Designing a nanobody against a DUF3168 protein

The target is a DUF3168 domain-containing protein from Kordiimonas sediminis, or possibly one domain of it.

Target sequence: MTRFAAGPLQAGVRDVLQASLPVMESIASLYDTVPETAVSPYLYFGASEEVAEDTKTLTGRSITFDLGIVAGSGGQCTVKSLFSLIDTALKDGGLAVSGWSLVSLSLVSARVDANQKTLQGTIAQRTTEGVLRYKALLFQQQS

Starting nanobody, 113 residues: DVQLQASGGGSVQAGGSLRLSCVASQNVSSFLSIGWYRQVPGSQRERVALIYKDAIIYAGSVEGRFTISRDNAKNSIYLQMNNLKPEDSAVYYCRALRRRDYWGQGTQVTVSS

This is the structural model for those sequences.
């Protein structure tokens, strides 16, 4: 039976980011599923893909995953500052993945989009959104 | 307290070869993982090759062309780079993982077409 690392990885990422939320004073929530009542700014788990990297003796997984940031009217400066805080937390915050050795974590990309909704010639909503994409290489620990 | 010394970089024409060396101040078998990353200015460091236990993991772009090896007696790892391409031009860093990452100073590889 093949074991998957995505659940344990997401749990580890959640733990590290939640421990870092106090220094992210503009962020109150990290969502798995963003509720309709969500108030920016917030973080969320985005897309992920898990592929096998098995060796003859080891179960290995490569996971590409996204972390999303929604900063309302706070603008691109807020999102870019959060990129640095998130990256520091993931790399220096003791990220542990239960049952797996995390042997590599690399930033793939950081993307910022600014969006405005207009209603009857008036800006009804401004959002700045960011997506960080990471790639992790994990090997299952042998008990 | 872990020190890594990378060397062996240089300039070559496309299709050429280089061999990078990294000497560690501690036994290279004591790390959870050890290997090579590279970085082009303005981009993130990317994984090139890693050793984890008996496994050797290569980035897809270098598989078949690069070979990582370890010499425990010399506390060293090596990266043999064959059939080099201009897109392989980067600063190459050796990296060791124990409780945290430790990085060498880097060695420049430049491949001209």
């Amino acid at each position: 039976m093949t074991r998957f690392a995505a659940g344990p990885l997401q749990a580890g990422v959640r733990d590290v980011l939640q421990a870092s939320l106090p220094v992210m004073e503009s962020i109150a929530s990290l969502y798995d599923t963003v509720p309709e009542t969500a108030v920016s700014p917030y973080l969320y788990f985005g897309a992920s893909e898990e592929v096998a990297e098995d060796t003859k003796t080891l179960t290995g997984r490569s996971i590409t995953f996204d972390l999303g940031i929604v900063a309302g009217s706070g603008g691109q400066c807020t999102v870019k500052s959060l990129f640095s805080l998130i990256d520091t937390a993931l790399k220096d915050g003791g990220l542990a993945v239960s049952g797996w050795s995390l042997v590599s974590l690399s930033l793939v990309s950081a993307r910022v989009d600014a969006n405005q909704k207009t209603l009857q010639g008036t800006i009804a909503q401004r959002t700045t959104e960011g997506v960080l994409r990471y790639k992790a290489l994990l090997f299952q620990q042998q008990s | 307290d872990v020190q890594l010394q990378a060397s062996g970089g240089g300039s070559v024409q496309a299709g050429g070869s280089l061999r990078l060396s990294c000497v560690a101040s501690q036994n290279v078998s004591s790390f959870l993982s050890i290997g090579w990353y590279r970085q082009v200015p303005g981009s993130q460091r990317e994984r090139v090759a890693l050793i984890y236990k008996d496994a050797i993991i290569y980035a897809g772009s270098v598989e078949g062309r690069f070979t990582i090896s370890r010499d425990n007696a010399k506390n060293s790892i090596y990266l043999q780079m064959n059939n080099l391409k201009p897109e392989d031009s980067a600063v190459y860093y050796c990296r060791a993982l124990r409780r945290r990452d430790y990085w060498g100073q880097g060695t420049q590889v430049t491949v001209s077409s």

Both chains are numbered sequentially, not by an antibody scheme. The target site centers on strand residues Ser101 to Val108, Leu137 and Phe139, flanked by loop residues Thr55, Thr57 and Leu58 and helix residues Lys91 and Asp92. All structures and outcomes here are computed rather than measured, and real binding may differ. Each design mutates the best nanobody so far, called the template, and is compared with it.

What happens with Y52K, in the nanobody's CDR2?

Result: Predicted affinity is lower. Tyr52 lies against the target's Leu58, Ser101, Val103 and Phe139 and hydrogen-bonds to Ser101. With lysine, no reliable binding pose emerges. A flexible, charged chain is probably a poor substitute for a ring on this largely hydrophobic patch.

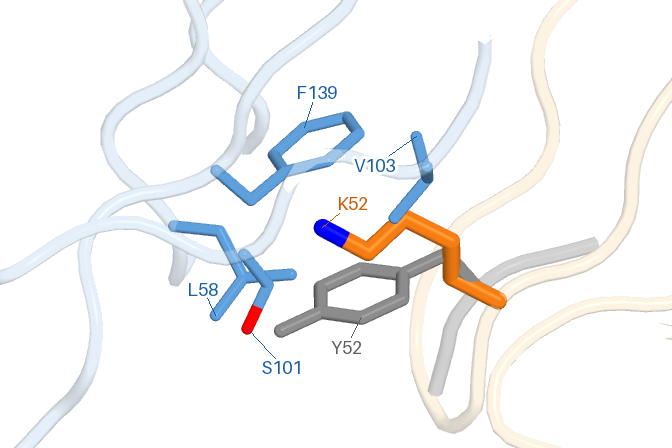
Y52K overlaid on the template's pose, with the old side chain gray, the new one orange and target Leu58, Ser101, Val103 and Phe139 blue. Here and below, any dashes link polar atoms that lie close in one sampled model; only those that persist from model to model count as bonds in the text.

How does K53N, at the next CDR2 position, fare?

Result: It underperforms in silico. Lys53 rests on the target's Leu58, and the asparagine design cannot be placed with confidence. The shorter side chain may lack the reach of lysine's hydrocarbon stem.

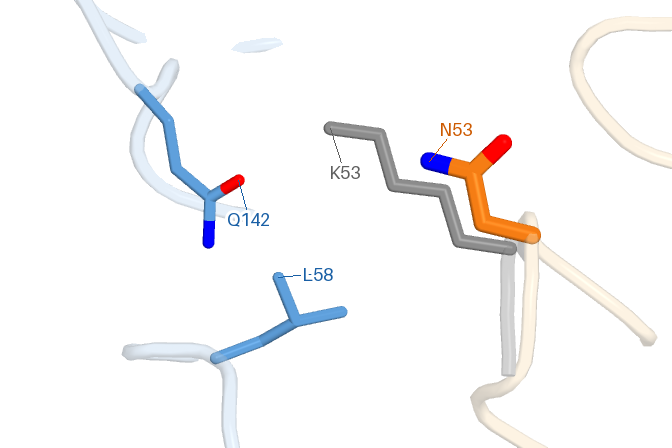
K53N overlaid on the template's pose, near target Leu58 and Gln142.

What about K53I?

Result: This mutation is expected to reduce affinity. Isoleucine might seem a natural partner for the target's Leu58, yet the pose is again uncertain. Hydrophobicity alone seems insufficient, and lysine's length or charge may matter.

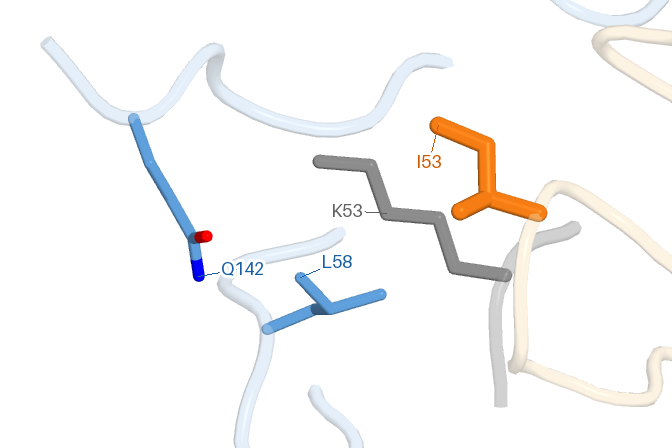
K53I overlaid on the template's pose, near target Leu58 and Gln142.

What does I57P do, further along CDR2?

Result: It is predicted to stabilize the complex, and this design becomes the template. Ile57 touches the target's Phe139, whereas Pro57 sits against Leu137. The nanobody's Ala55 trades target Thr55 for Phe139, and its framework Arg47 is no longer close to the like-charged target Lys135. Proline restricts the backbone, so it may settle CDR2 into a better fit, and reduced repulsion could also help.

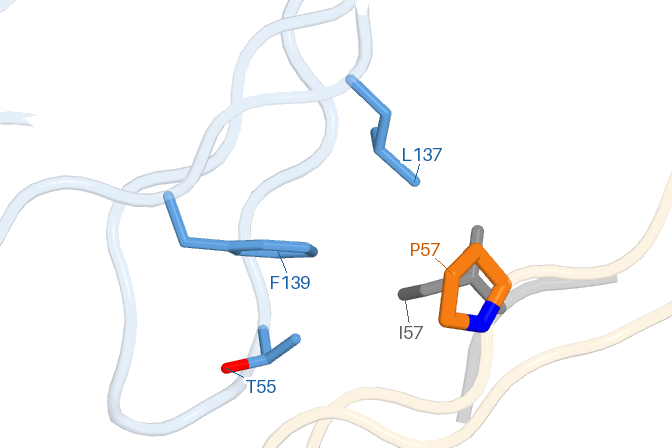
I57P with target Thr55, Leu137 and Phe139.

How does the new template respond to Y52N?

Result: Predicted affinity is much lower. Tyrosine's packing and its hydrogen bond to target Ser101 give way to an unresolved pose. Asparagine can form hydrogen bonds but, like lysine, has no ring to cover the target's Leu58, Val103 and Phe139.

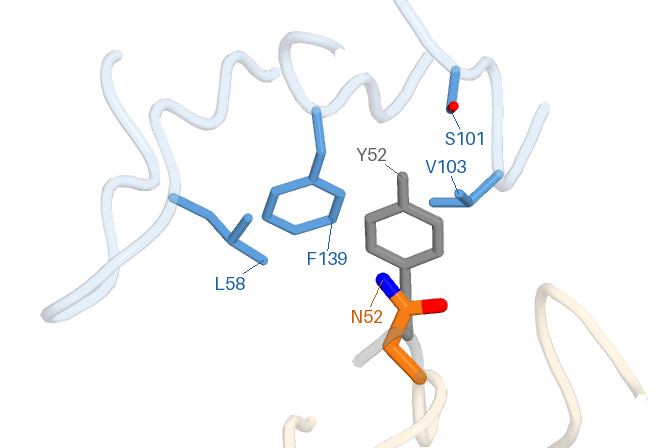
Y52N overlaid on the template's pose, among target Leu58, Ser101, Val103 and Phe139.

What follows from the charge reversal K53D?

Result: It is predicted to destabilize the complex greatly. The lysine that leans on target Leu58 is gone, and no dependable pose remains. All the substitutes tried here are shorter and lack a positive charge, so either property could explain the preference for lysine.

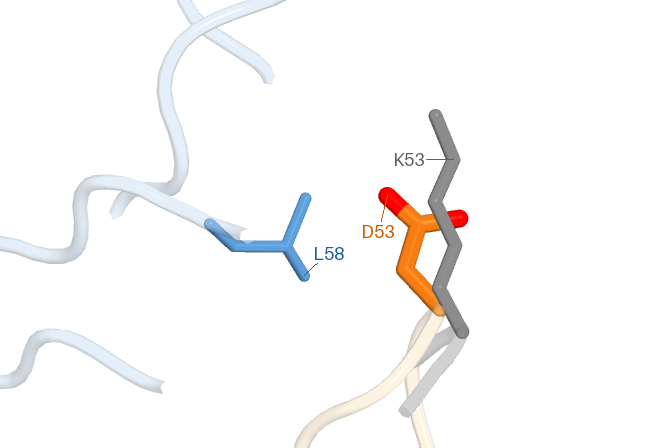
K53D overlaid on the template's pose, beside target Leu58.

What is the effect of D54N, also in CDR2?

Result: The design underperforms badly in silico. Asp54 only grazes the target's Thr57 and Leu58, yet swapping in its neutral look-alike leaves the pose uncertain. Such faint contacts do not explain the loss.

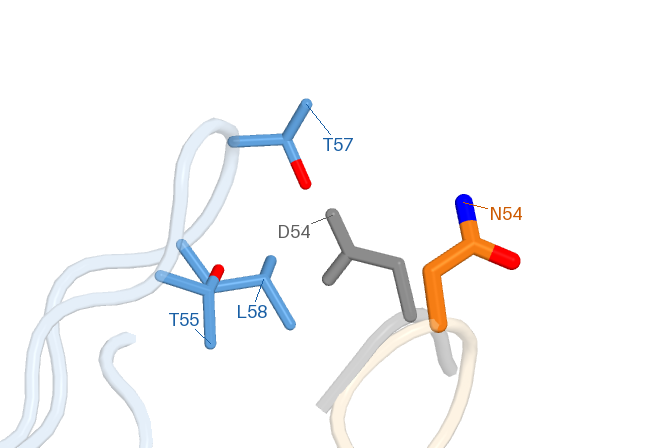
D54N with target Thr55, Thr57 and Leu58.

How does D54S compare with the template?

Result: Predicted affinity falls sharply. Serine is still polar, but the design finds no convincing pose. Aspartate often stabilizes tight turns, so its role may lie in shaping CDR2 more than in brushing the target loop.

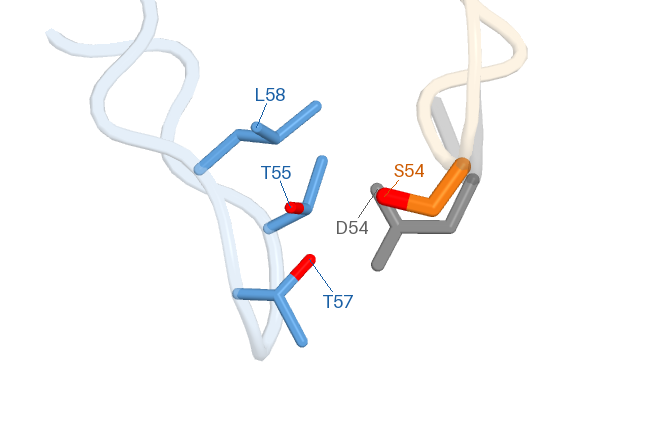
D54S overlaid on the template's pose, near target Thr55, Thr57 and Leu58.

And D54T?

Result: It is expected to reduce affinity greatly. Threonine also leaves the nanobody without a reliable placement. Every replacement at this position removes the carboxylate, which suggests that this group matters despite its light contact with the target.

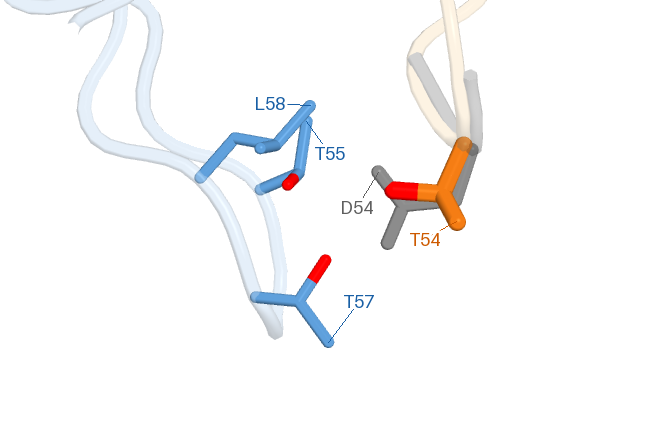
D54T overlaid on the template's pose, near target Thr55, Thr57 and Leu58.

What happens with L50F, at the start of CDR2?

Result: A large destabilization of the complex is predicted. Leu50 nestles against the target's Val103, while the phenylalanine design has no trustworthy pose. Both side chains are hydrophobic, so the likelier problem is a ring too bulky or rigid for the space.

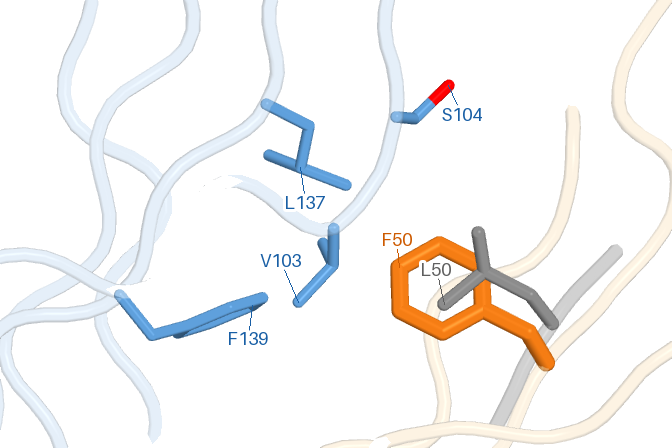
L50F with target Val103, Ser104, Leu137 and Phe139.

What does Y52F change?

Result: Predicted affinity is lower. Phe52 keeps tyrosine's packing on the target's Leu58, Ser101, Val103 and Phe139 but loses the hydrogen bond to Ser101. Taken with the lysine and asparagine designs, this suggests that the ring secures the pose and the hydroxyl adds to the expected affinity.

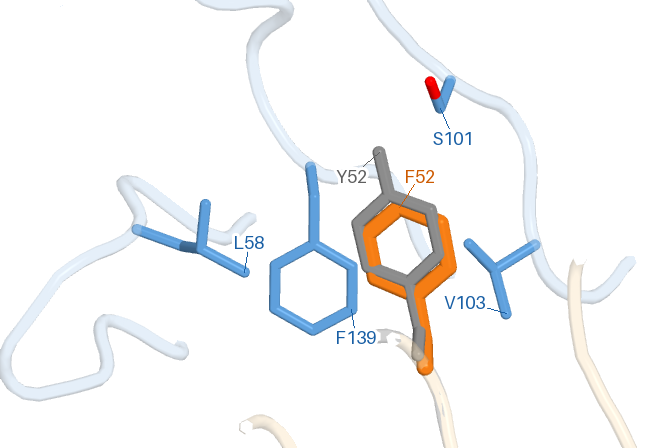
Y52F with target Leu58, Ser101, Val103 and Phe139.

How does L97R, in CDR3, fare?

Result: It is expected to enhance affinity and joins I57P in the template. Leu97 contacts the target's Val103. Arg97 keeps that contact, also lies along Leu102 and hydrogen-bonds to the Leu102 backbone. The nanobody's Ser33, in CDR1, gains a hydrogen bond to the backbone of target Val103. Arginine probably suits this strand because its stem can pack while its tip reaches exposed backbone.

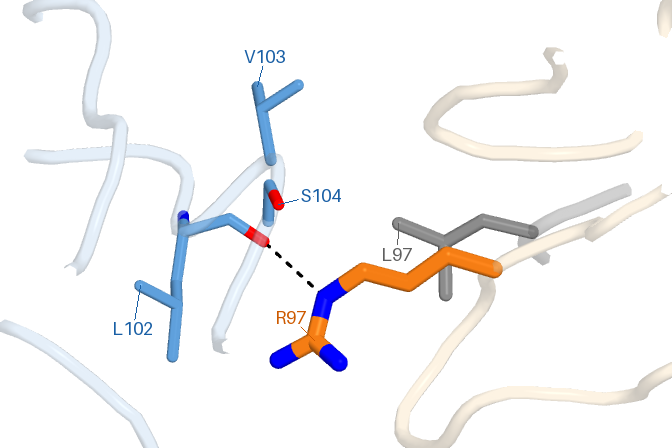
L97R with target Leu102, Val103 and Ser104.

What comes of A55Q, back in CDR2?

Result: It falls far short of the template in silico. Ala55 sits on the target's Phe139. Gln55 instead hydrogen-bonds to target Thr55 and Thr57 and packs against Thr55 and Leu58, while the nanobody's Asp54 loses a hydrogen bond to Thr57 that it makes in the current template. The new bonds apparently cannot make up for disturbing a close fit.

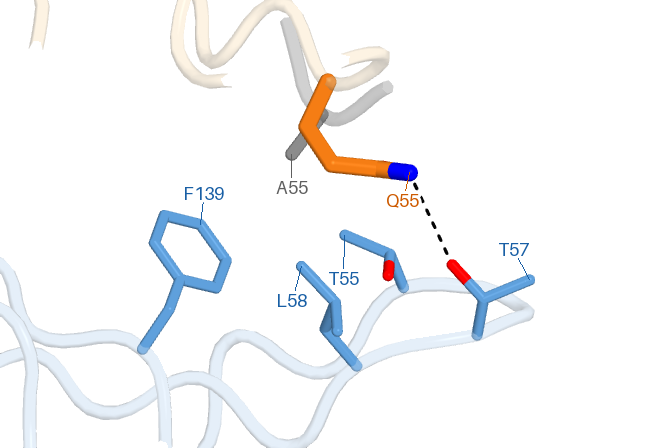
A55Q with target Thr55, Thr57, Leu58 and Phe139.

What is the effect of R99P, in CDR3?

Result: Predicted affinity is essentially unchanged, and the template keeps Arg99. The arginine only skims the target's Lys91 and Gly94, and proline makes no lasting contact, so there is probably little to gain or lose here.

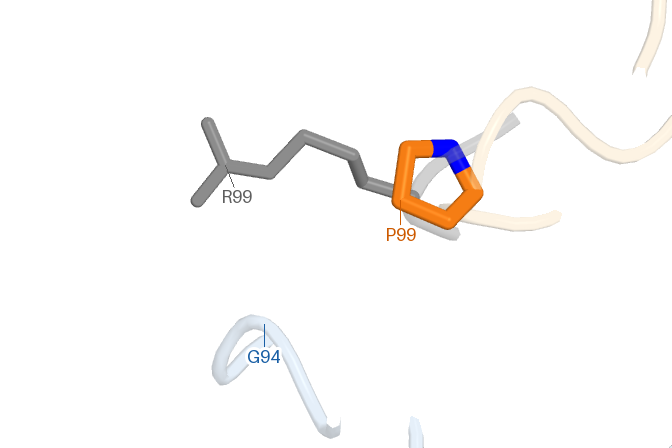
R99P near target Gly94.

How does A55M perform?

Result: It is predicted to destabilize the complex severely. Methionine replaces the methyl group resting on target Phe139, and the pose becomes uncertain. Since both a polar and a hydrophobic long side chain fare poorly here, size is the likely obstacle.

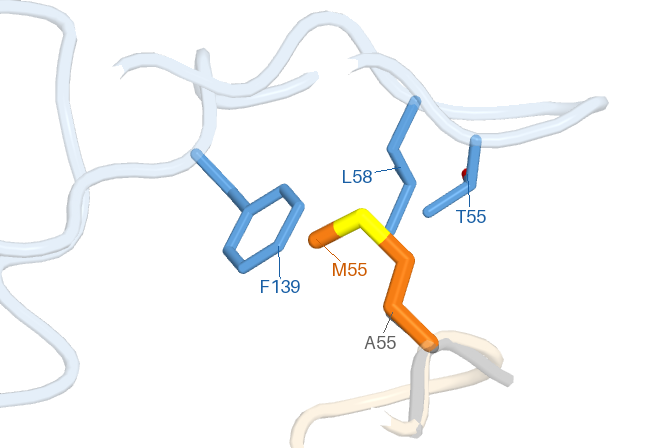
A55M overlaid on the template's pose, near target Thr55, Leu58 and Phe139.

What does R95S do, at the base of CDR3?

Result: It outperforms the template in silico and is carried forward alongside I57P/L97R. Arg95 hydrogen-bonds to the backbone of target Val103, whereas Ser95 has no persistent target contact. The contacts alone do not explain the gain. With the nanobody's Ser33 and Arg97 already engaging that strand, removing a bulky arginine may relieve crowding or repulsion from Arg97.

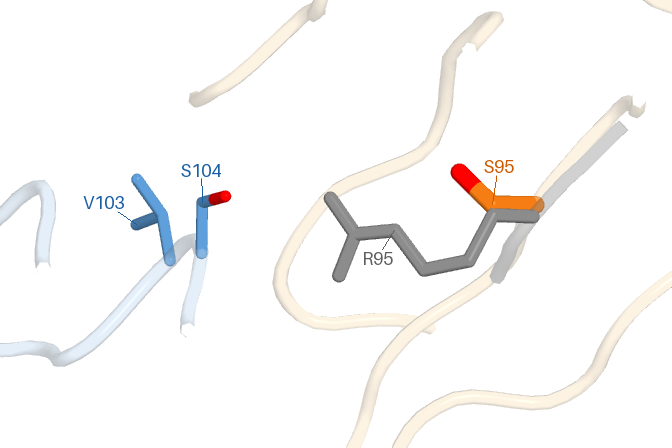
R95S with target Val103 and Ser104.

What happens with D101Y, also in CDR3?

Result: Predicted affinity is far lower. Asp101 hardly reaches the target's Leu105. Tyr101 hydrogen-bonds to the Leu105 backbone and packs against target Lys91, and the nanobody's Arg100 now packs against target Asp92. However, the nanobody's Leu50 loses contact with target Val103. The ring may shift the nanobody, gaining contacts at the edge at the expense of the center.

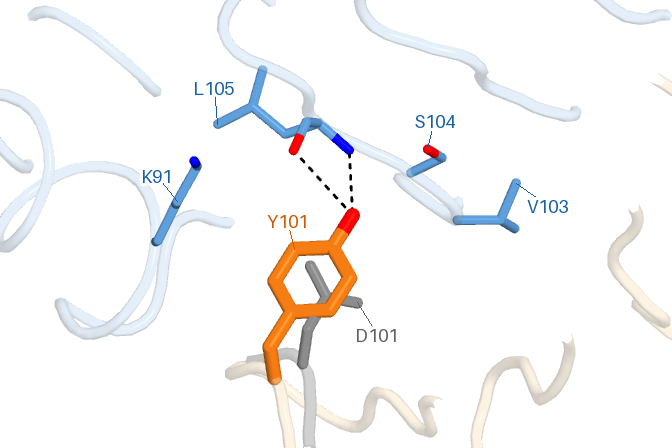
D101Y with target Lys91, Val103, Ser104 and Leu105.

The best design overall is I57P/R95S/L97R, which far outperforms the starting nanobody in silico and has a confidently predicted interface.

Final sequence: DVQLQASGGGSVQAGGSLRLSCVASQNVSSFLSIGWYRQVPGSQRERVALIYKDAIPYAGSVEGRFTISRDNAKNSIYLQMNNLKPEDSAVYYCSARRRRDYWGQGTQVTVSS

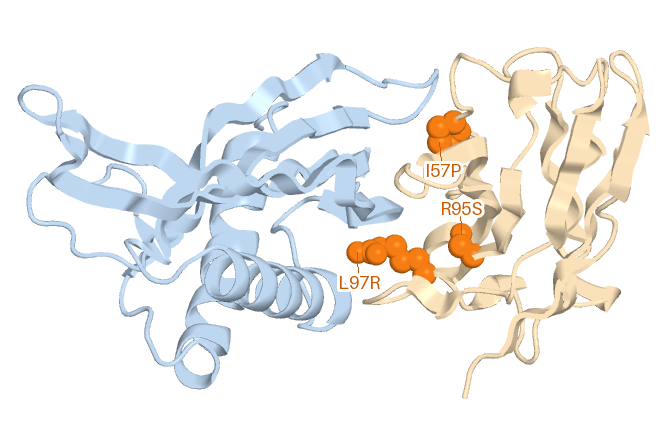
The final complex, with the target pale blue, the nanobody pale orange and the side chains of I57P/R95S/L97R as orange spheres.

The predictions favor a binder that covers the target's Val103 and the neighboring Leu58, Leu137 and Phe139 while hydrogen-bonding to the strand around Val103. In the nanobody's CDR2, that means leucine at 50, tyrosine at 52 for both ring and hydroxyl, lysine at 53, aspartate at 54, a small alanine at 55 and proline at 57. In CDR3, they favor arginine at 97 to reach the target backbone, with a small serine at 95, while position 99 tolerates proline.

Positions that were not varied also support the modelled interface. The nanobody's Leu32 and Ser33 meet target Val103, Tyr37 hydrogen-bonds to Ser104, Gln44 lies against Leu107 and Val108, Arg47 rests on Leu137, and Arg100 forms a salt bridge with Asp92.

The predictions disfavor extra bulk at nanobody positions 50, 55 and 101, loss of the ring or hydroxyl at 52, shorter side chains at 53 and neutral replacements at 54. New contacts are not expected to help when they displace the central packing.